Engineer: The target is a DUF2147 domain-containing protein from Roseivirga, or possibly one domain of it: MKLIATIFFLTMSVFNAPSDTADNILGDWWTEGKKAKVRIYKEDDRYSGEIIWLKASADNDHIIRDSNNEIESLKDRPLIGIDLIEGFTFKAPQWVGGKVYDPEKGKSYDCILKLDGNQLEVRGYMKMPLFGKSVFWKRVNETE

The starting minibinder is: PSELAEVLARLNDPENAAEVRQMSDEELRSVARFLLNGDGDGEEDEEDRLYIEEAAELIRRAAQ

Backbone model:
Amino acid sequence: MKLIATIFFLTMSVFNAPSDTADNILGDWWTEGKKAKVRIYKEDDRYSGEIIWLKASADNDHIIRDSNNEIESLKDRPLIGIDLIEGFTFKAPQWVGGKVYDPEKGKSYDCILKLDGNQLEVRGYMKMPLFGKSVFWKRVNETE
Amino acid sequence: PSELAEVLARLNDPENAAEVRQMSDEELRSVARFLLNGDGDGEEDEEDRLYIEEAAELIRRAAQ
Repeated sequence: MKLIATIFFLTMSVFNAPSDTADNILGDWWTEGKKAKVRIYKEDDRYSGEIIWLKASADNDHIIRDSNNEIESLKDRPLIGIDLIEGFTFKAPQWVGGKVYDPEKGKSYDCILKLDGNQLEVRGYMKMPLFGKSVFWKRVNETE
Repeated sequence: PSELAEVLARLNDPENAAEVRQMSDEELRSVARFLLNGDGDGEEDEEDRLYIEEAAELIRRAAQ
């Protein structure tokens, strides 16, 4: 057994470490007023959230596009499928270092997440979390 | 708005106050604008500007 194989084995053990608390935000979430459904997923040890459903699209049976985006080439993309939140790392008890996108303003803000039971606080902020605004998402359950 | 009130309440913390004291007037204005409406597209009339200036001043005074 070469030294490289031993190191590889130890790194696999680290991947089995208790990351279940960080993974508690995985799954589907209702934004405020059930205007959207967001699926939080994990990729490369970071957490992001994709819009998978929009009330406005369902009610009007058409595609809502990212028309307020400040980047011209992105204005025509459908809102369903974009990451509404992205790039979070878990630093207990919060998910930090990510961003939240506001499609109405076409702007992204620094963001932290806090989990309290089935409620996810999404706090967008400028400069530091002190200067922030929070919205609260609710976990989607089986009957939704 | 409740966001501004929350900021003012948390400026009793010396670390928060110290951070605010290091901010320029332009930075405080940007933050105040963000807290009041989150709209920075230049749709502001004169009354909006006055509210933003008042909020920035409140934050600065509370940080002393």

Analyst: Every structure and binding effect here is a model's prediction, not an experimental finding.

Engineer: What happens with E3T and N16K in the binder?

Analyst: This variant scores below the starting sequence. In helix 1, E3 rests against target K133, which the shorter threonine only grazes. In helix 2, K16 keeps the asparagine's contact with target L130 and adds M128, but binder F34 loses target G132 and its packing on K133. Either replacement could be responsible, and neither is kept.

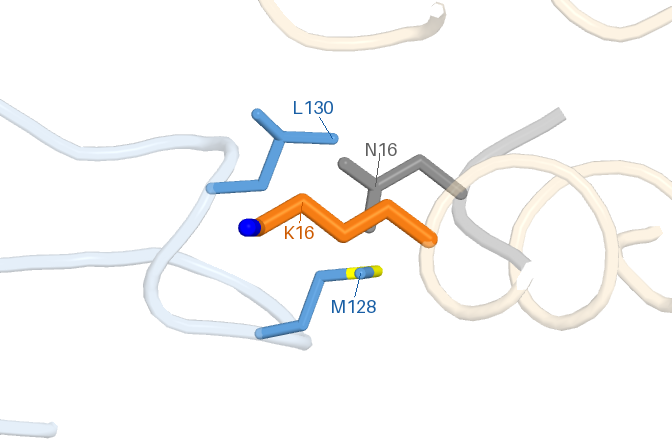
N16K beside target M128 and L130, with the old side chain gray, the new one orange and target residues blue. Only one of the repeated predictions is pictured each time, with dashes for its possible hydrogen bonds; only those that persist from model to model count as bonds in the text.

Engineer: What about E27H, in helix 3?

Analyst: It is expected to reduce affinity sharply. E27 forms a salt bridge with target K127. Histidine still touches that lysine but has no negative charge to pair with it, which probably explains much of the drop. Binder M23 and V31 also lose contact with target K127 and M126, respectively.

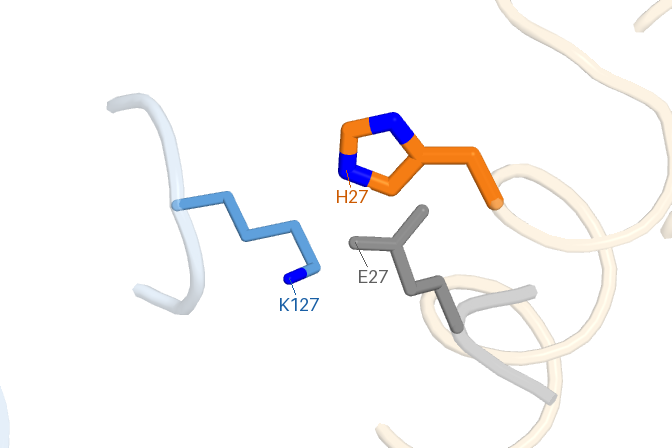
E27H with target K127.

Engineer: And V20I together with D39Y?

Analyst: The pair scores below the parent sequence. Position 20, in helix 2, meets target F131 as either valine or isoleucine, and loop position 39 only brushes target K105 before and after. These contacts don't explain the decline.

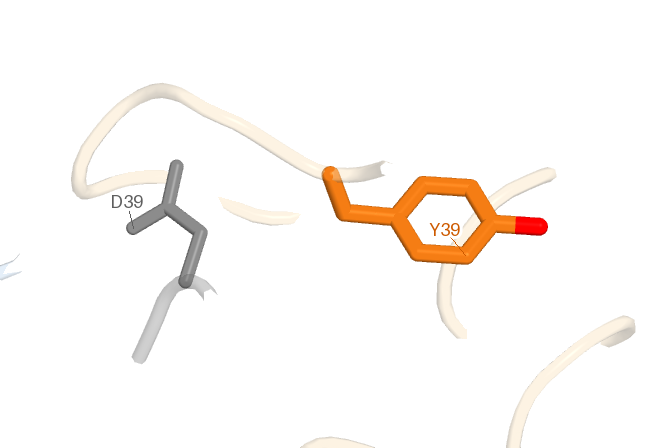
D39Y, with the old binder overlaid on the new pose and no target residue near enough to draw.

Engineer: How does V31L fare?

Analyst: It scores far below the parent sequence. V31, in helix 3, sits against target M126 and F131, whereas the leucine variant has no reliable predicted placement. Both side chains are hydrophobic, so shape is the likely issue: leucine reaches farther and branches farther from the backbone.

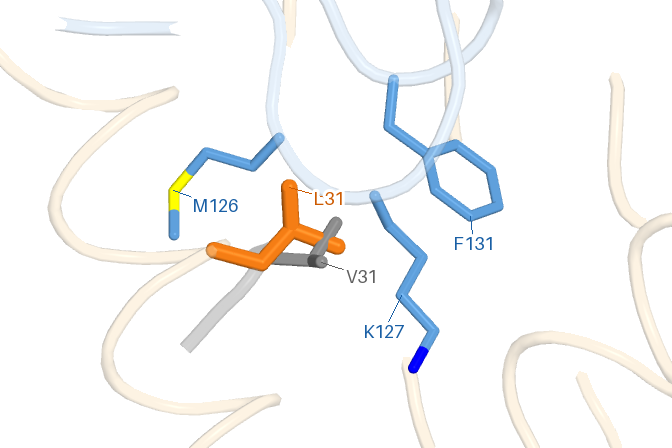
V31L with target M126, K127 and F131.

Engineer: What does L11F do in helix 1?

Analyst: Expected affinity falls. L11 just reaches target L130, and phenylalanine makes fuller contact. Binder N16 also gains target M128 and binder I59 gains F131, while binder M23 loses K127. The added contacts don't translate into a benefit, and the reason is unclear.

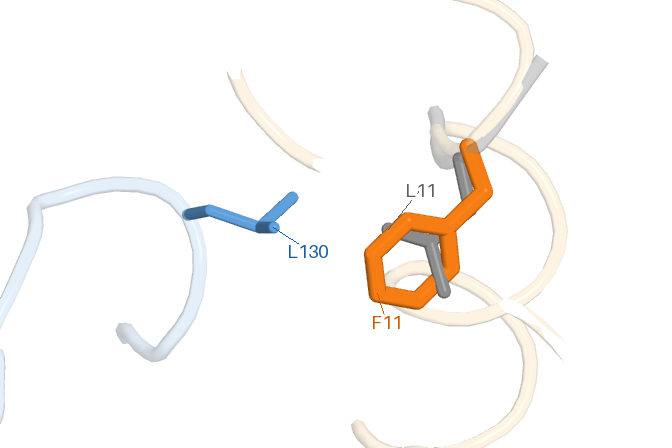
L11F with target L130.

Engineer: What about N16L?

Analyst: This replacement is expected to enhance affinity, and the variant becomes the parent sequence. N16 lies against target L130, while leucine only skims M128 and L130. Elsewhere, binder V31 gains target K127 and I59 gains F131, although M23 loses K127 and R10 approaches the like-charged target R123. Leucine favors helices more than asparagine does, so it may act by steadying helix 2.

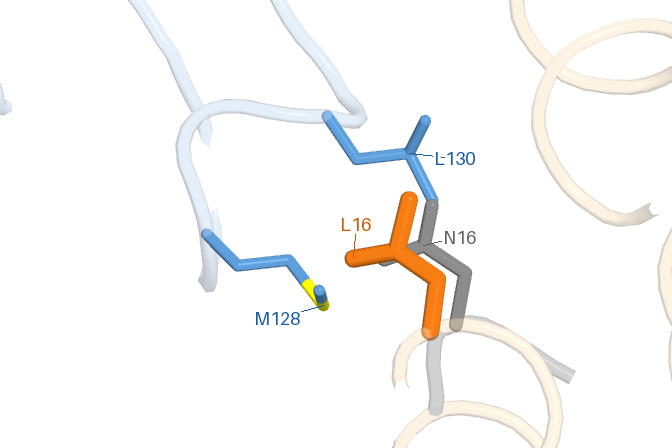
N16L with target M128 and L130.

Engineer: And S30F combined with V31L?

Analyst: The combination scores far below the parent sequence. In helix 3, S30 grazes target M126, and V31 nestles against M126, K127 and F131. The variant cannot be placed with confidence. V31L alone had the same effect earlier, so this says little about phenylalanine at 30.

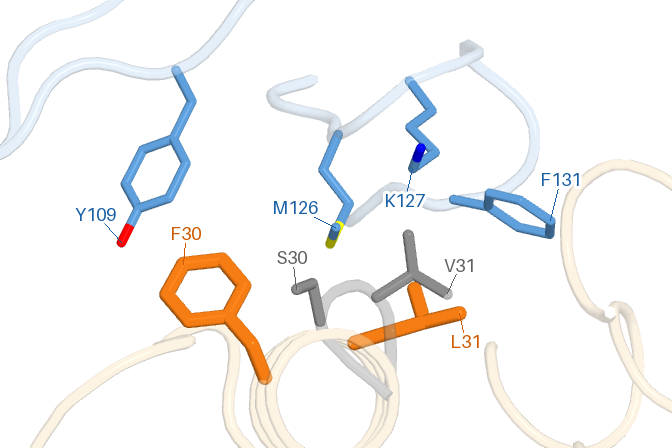
S30F and V31L with target Y109, M126, K127 and F131.

Engineer: How does N12D compare?

Analyst: It scores about level with the parent sequence and is not adopted. Neither residue at this loop position makes lasting contact with the target, which may be why the added charge matters little.

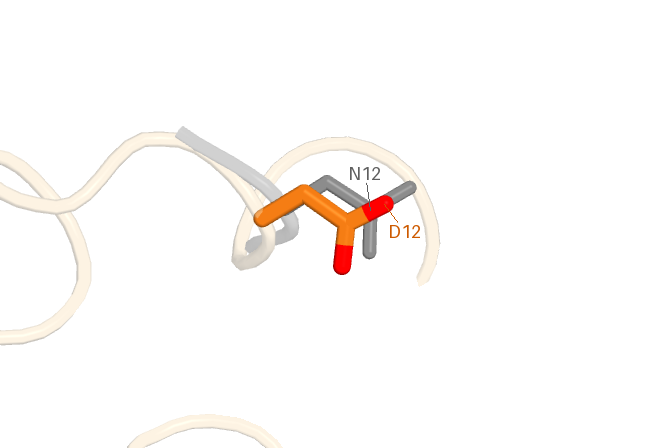
N12D, with no target residue near enough to draw.

Engineer: What comes of V7A with M23I?

Analyst: The variant scores above the parent sequence and takes its place, carrying both replacements along with L16. In helix 1, alanine keeps the valine's contacts with target L130 and F131. Loop position 23 shifts from target F131 to K127 and M128. Binder V20 also gains M128, while binder F34 gives up F131. The smaller alanine and branched isoleucine may fit this hydrophobic target loop better, but their contributions can't be separated.

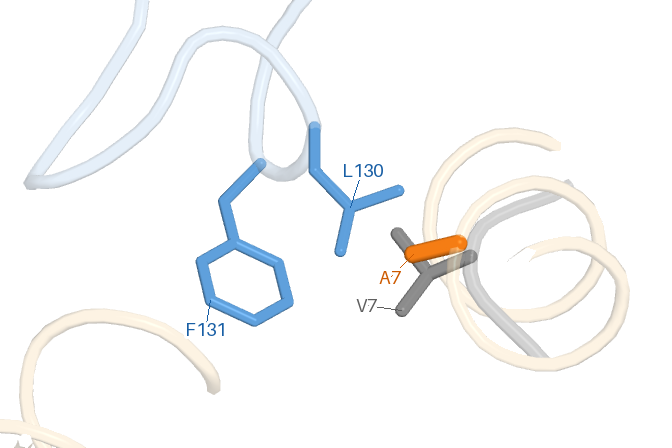
V7A with target L130 and F131.

Engineer: What about I23Y and D39L?

Analyst: Together they are expected to reduce affinity greatly. Tyrosine keeps target K127 but trades M128 for F131, and binder V20 loses M128 too. In the parent sequence, D39 now lies against target K107 and hydrogen-bonds to Y109. Leucine cannot make that side-chain bond and has no stable contact. Either loss could matter.

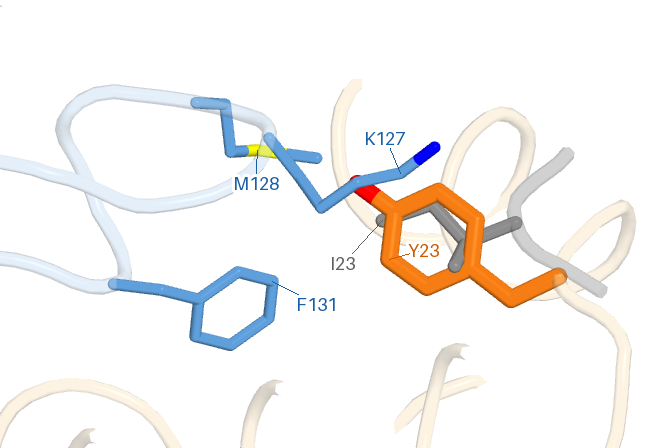
I23Y with target K127, M128 and F131.

Engineer: And S30R alone?

Analyst: Predicted affinity is essentially unchanged, so serine stays. Both side chains only graze target M126, suggesting that a long, charged residue can point toward solvent here.

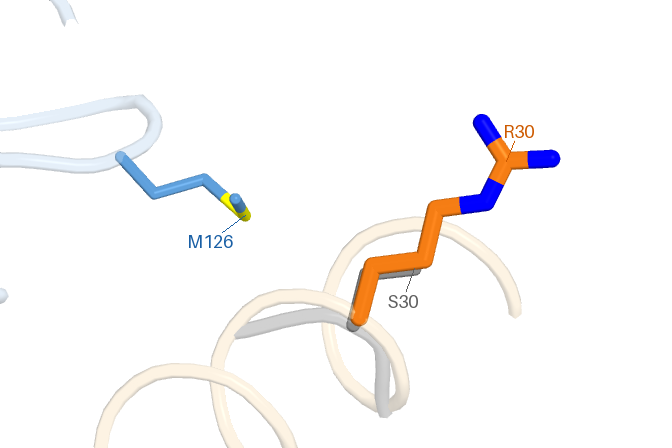
S30R with target M126.

Engineer: What does V31Q do?

Analyst: It scores far below the parent sequence. Of the valine's target partners, M126, K127 and F131, glutamine retains only F131. Binder E3, A7 and E19 lose contacts too, and a new salt bridge from binder D39 to target K107 doesn't compensate. As with leucine, a longer side chain seems to fit poorly, and this one also brings a polar amide to a largely hydrophobic patch.

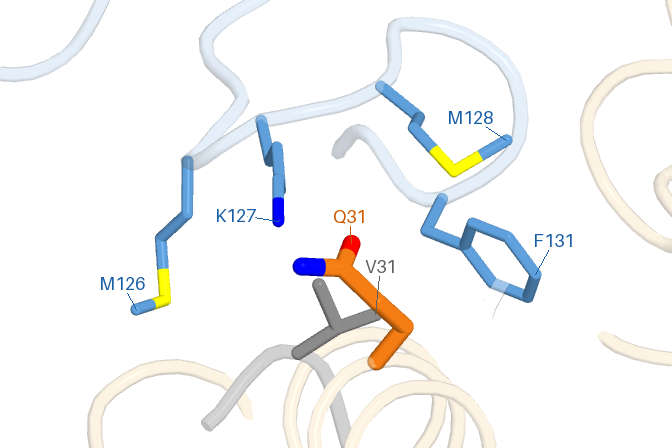
V31Q with target M126, K127, M128 and F131.

Engineer: How do E19W and D39R fare together?

Analyst: A large reduction in affinity is expected. E19, in helix 2, rests on target M128, and D39 engages K107 and Y109. The variant has no dependable pose. Tryptophan adds bulk, and arginine puts positive charge near target lysines, but this pair can't show which matters.

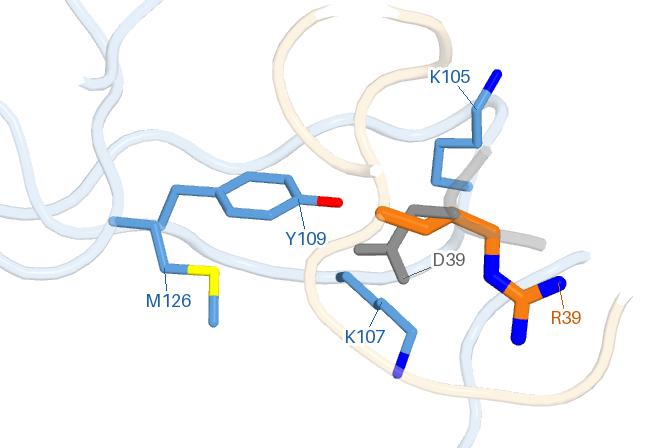
D39R with target K105, K107, Y109 and M126.

Engineer: What about F34W with L35F, in helix 3?

Analyst: That variant scores below the parent sequence. Like phenylalanine, W34 contacts target Y109, Y125, M126, G132 and K133, with a backbone hydrogen bond to K133. Position 35 stays on target F131, which binder I23 and L28 now also reach. However, binder V31 loses M126 and K127, so the combined bulk may nudge the helix out of place.

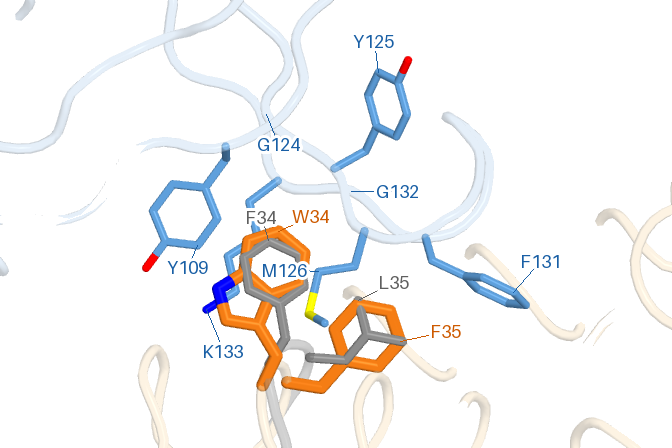
F34W and L35F with target Y109, G124, Y125, M126, F131, G132 and K133.

Engineer: And F34Y?

Analyst: It scores about the same as the parent sequence, which keeps phenylalanine. Tyrosine preserves most of the ring's contacts and the backbone bond to target K133, loses G132, and adds a hydrogen bond to the backbone of target G124. That bond may only repay the cost of taking a hydroxyl out of water.

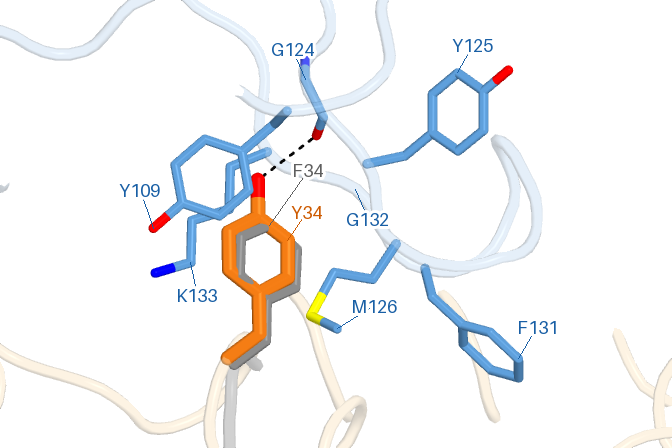
F34Y with target Y109, G124, Y125, M126, F131, G132 and K133.

Engineer: What happens with R10L and L11N?

Analyst: Expected affinity drops steeply. Both helix 1 positions lie against target L130 in the parent sequence. L10 keeps that contact, but the polar N11 does not. Binder A7 also loses L130, and V31 loses M126 and K127. Weaker hydrophobic cover for L130 is a plausible cause, though neither replacement is isolated.

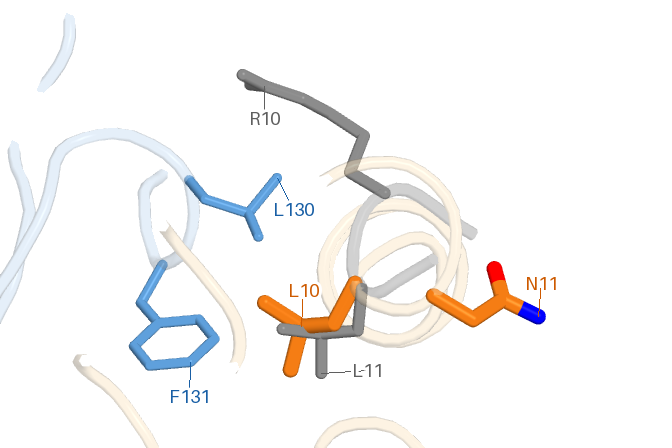
R10L and L11N with target L130 and F131, the old binder overlaid on the new pose.

Engineer: How about N37W?

Analyst: It scores below the parent sequence. This loop asparagine hydrogen-bonds to target K133, whereas tryptophan finds no consistent partner. Binder D39 gains packing against target Y109, but that apparently doesn't make up for the lost bond.

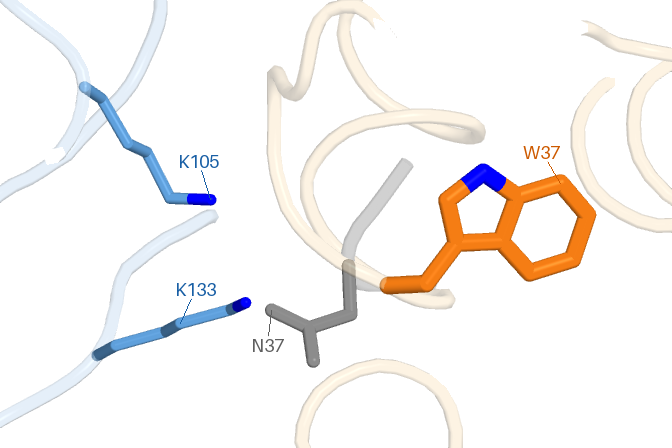
N37W with target K105 and K133.

Engineer: And E27S with F34I?

Analyst: The pair is expected to reduce affinity severely, and no trustworthy pose emerges. Serine lacks the charge for the salt bridge to target K127, and isoleucine lacks the flat ring that spans target Y109, Y125, M126, G132 and K133. Both losses are plausible causes.

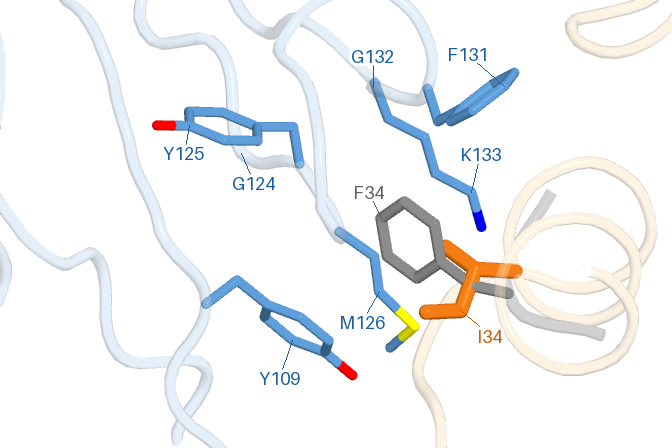
F34I with target Y109, G124, Y125, M126, F131, G132 and K133, the variant overlaid on the parent sequence's pose.

Engineer: What does E19W do by itself?

Analyst: It scores far below the parent sequence. Glutamate rests on target M128, but with tryptophan the binder's placement becomes uncertain, perhaps because the rigid ring crowds that loop. This replacement is enough to account for the earlier drop with D39R, leaving the arginine's own effect unknown.

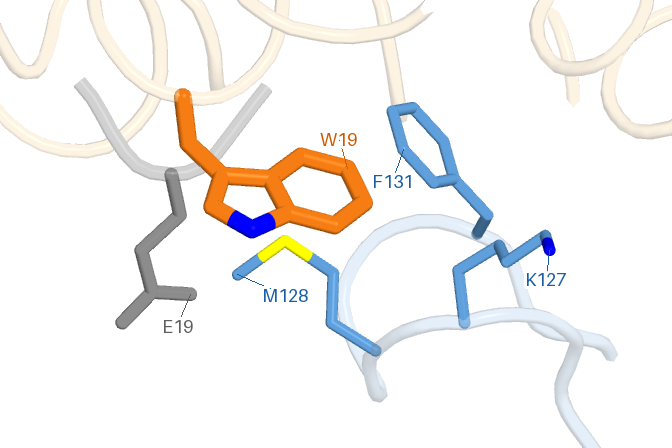
E19W with target K127, M128 and F131.

Engineer: Which design comes out best overall?

Analyst: The one carrying V7A, N16L and M23I, which scores far above the start and has a confidently predicted interface: PSELAEALARLNDPELAAEVRQISDEELRSVARFLLNGDGDGEEDEEDRLYIEEAAELIRRAAQ

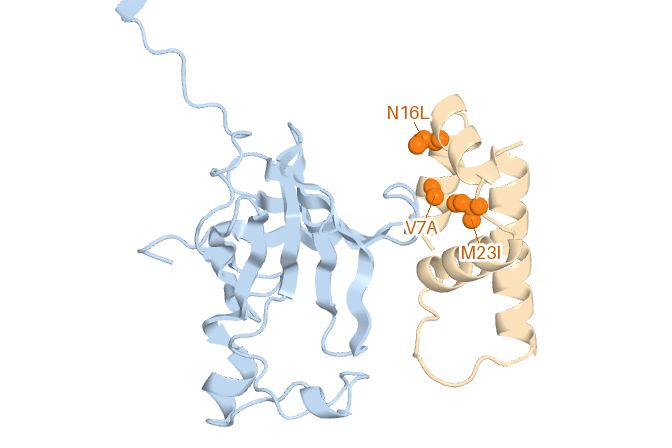
The final complex, with the target pale blue, the binder pale orange and side chains that differ from the start as orange spheres.

Engineer: What does this target want from a binder?

Analyst: The predictions favor closely fitted, modestly sized side chains around the target loop from M126 to F131. Binder A7, R10 and L11 cover target L130, while E19, V20 and I23 meet M128. Binder A7, V20, V31, L35 and I59 surround target F131. Position 31 favors compact valine, and position 34 suits phenylalanine or tyrosine against the neighboring target strands. Leucine is favored at 16 despite little direct contact.

Around that core, the predictions favor polar partners: binder E27 for a salt bridge to target K127, N37 for a hydrogen bond to K133 and, less certainly, D39 for one to Y109. Binder positions 12 and 30 tolerate the charged replacements tried.

They disfavor longer side chains at 31, losing the negative charge at 27, tryptophan at 19 or 37, phenylalanine at 11, and enlarging 34 and 35 together. Extra bulk or contact alone does not raise predicted affinity here.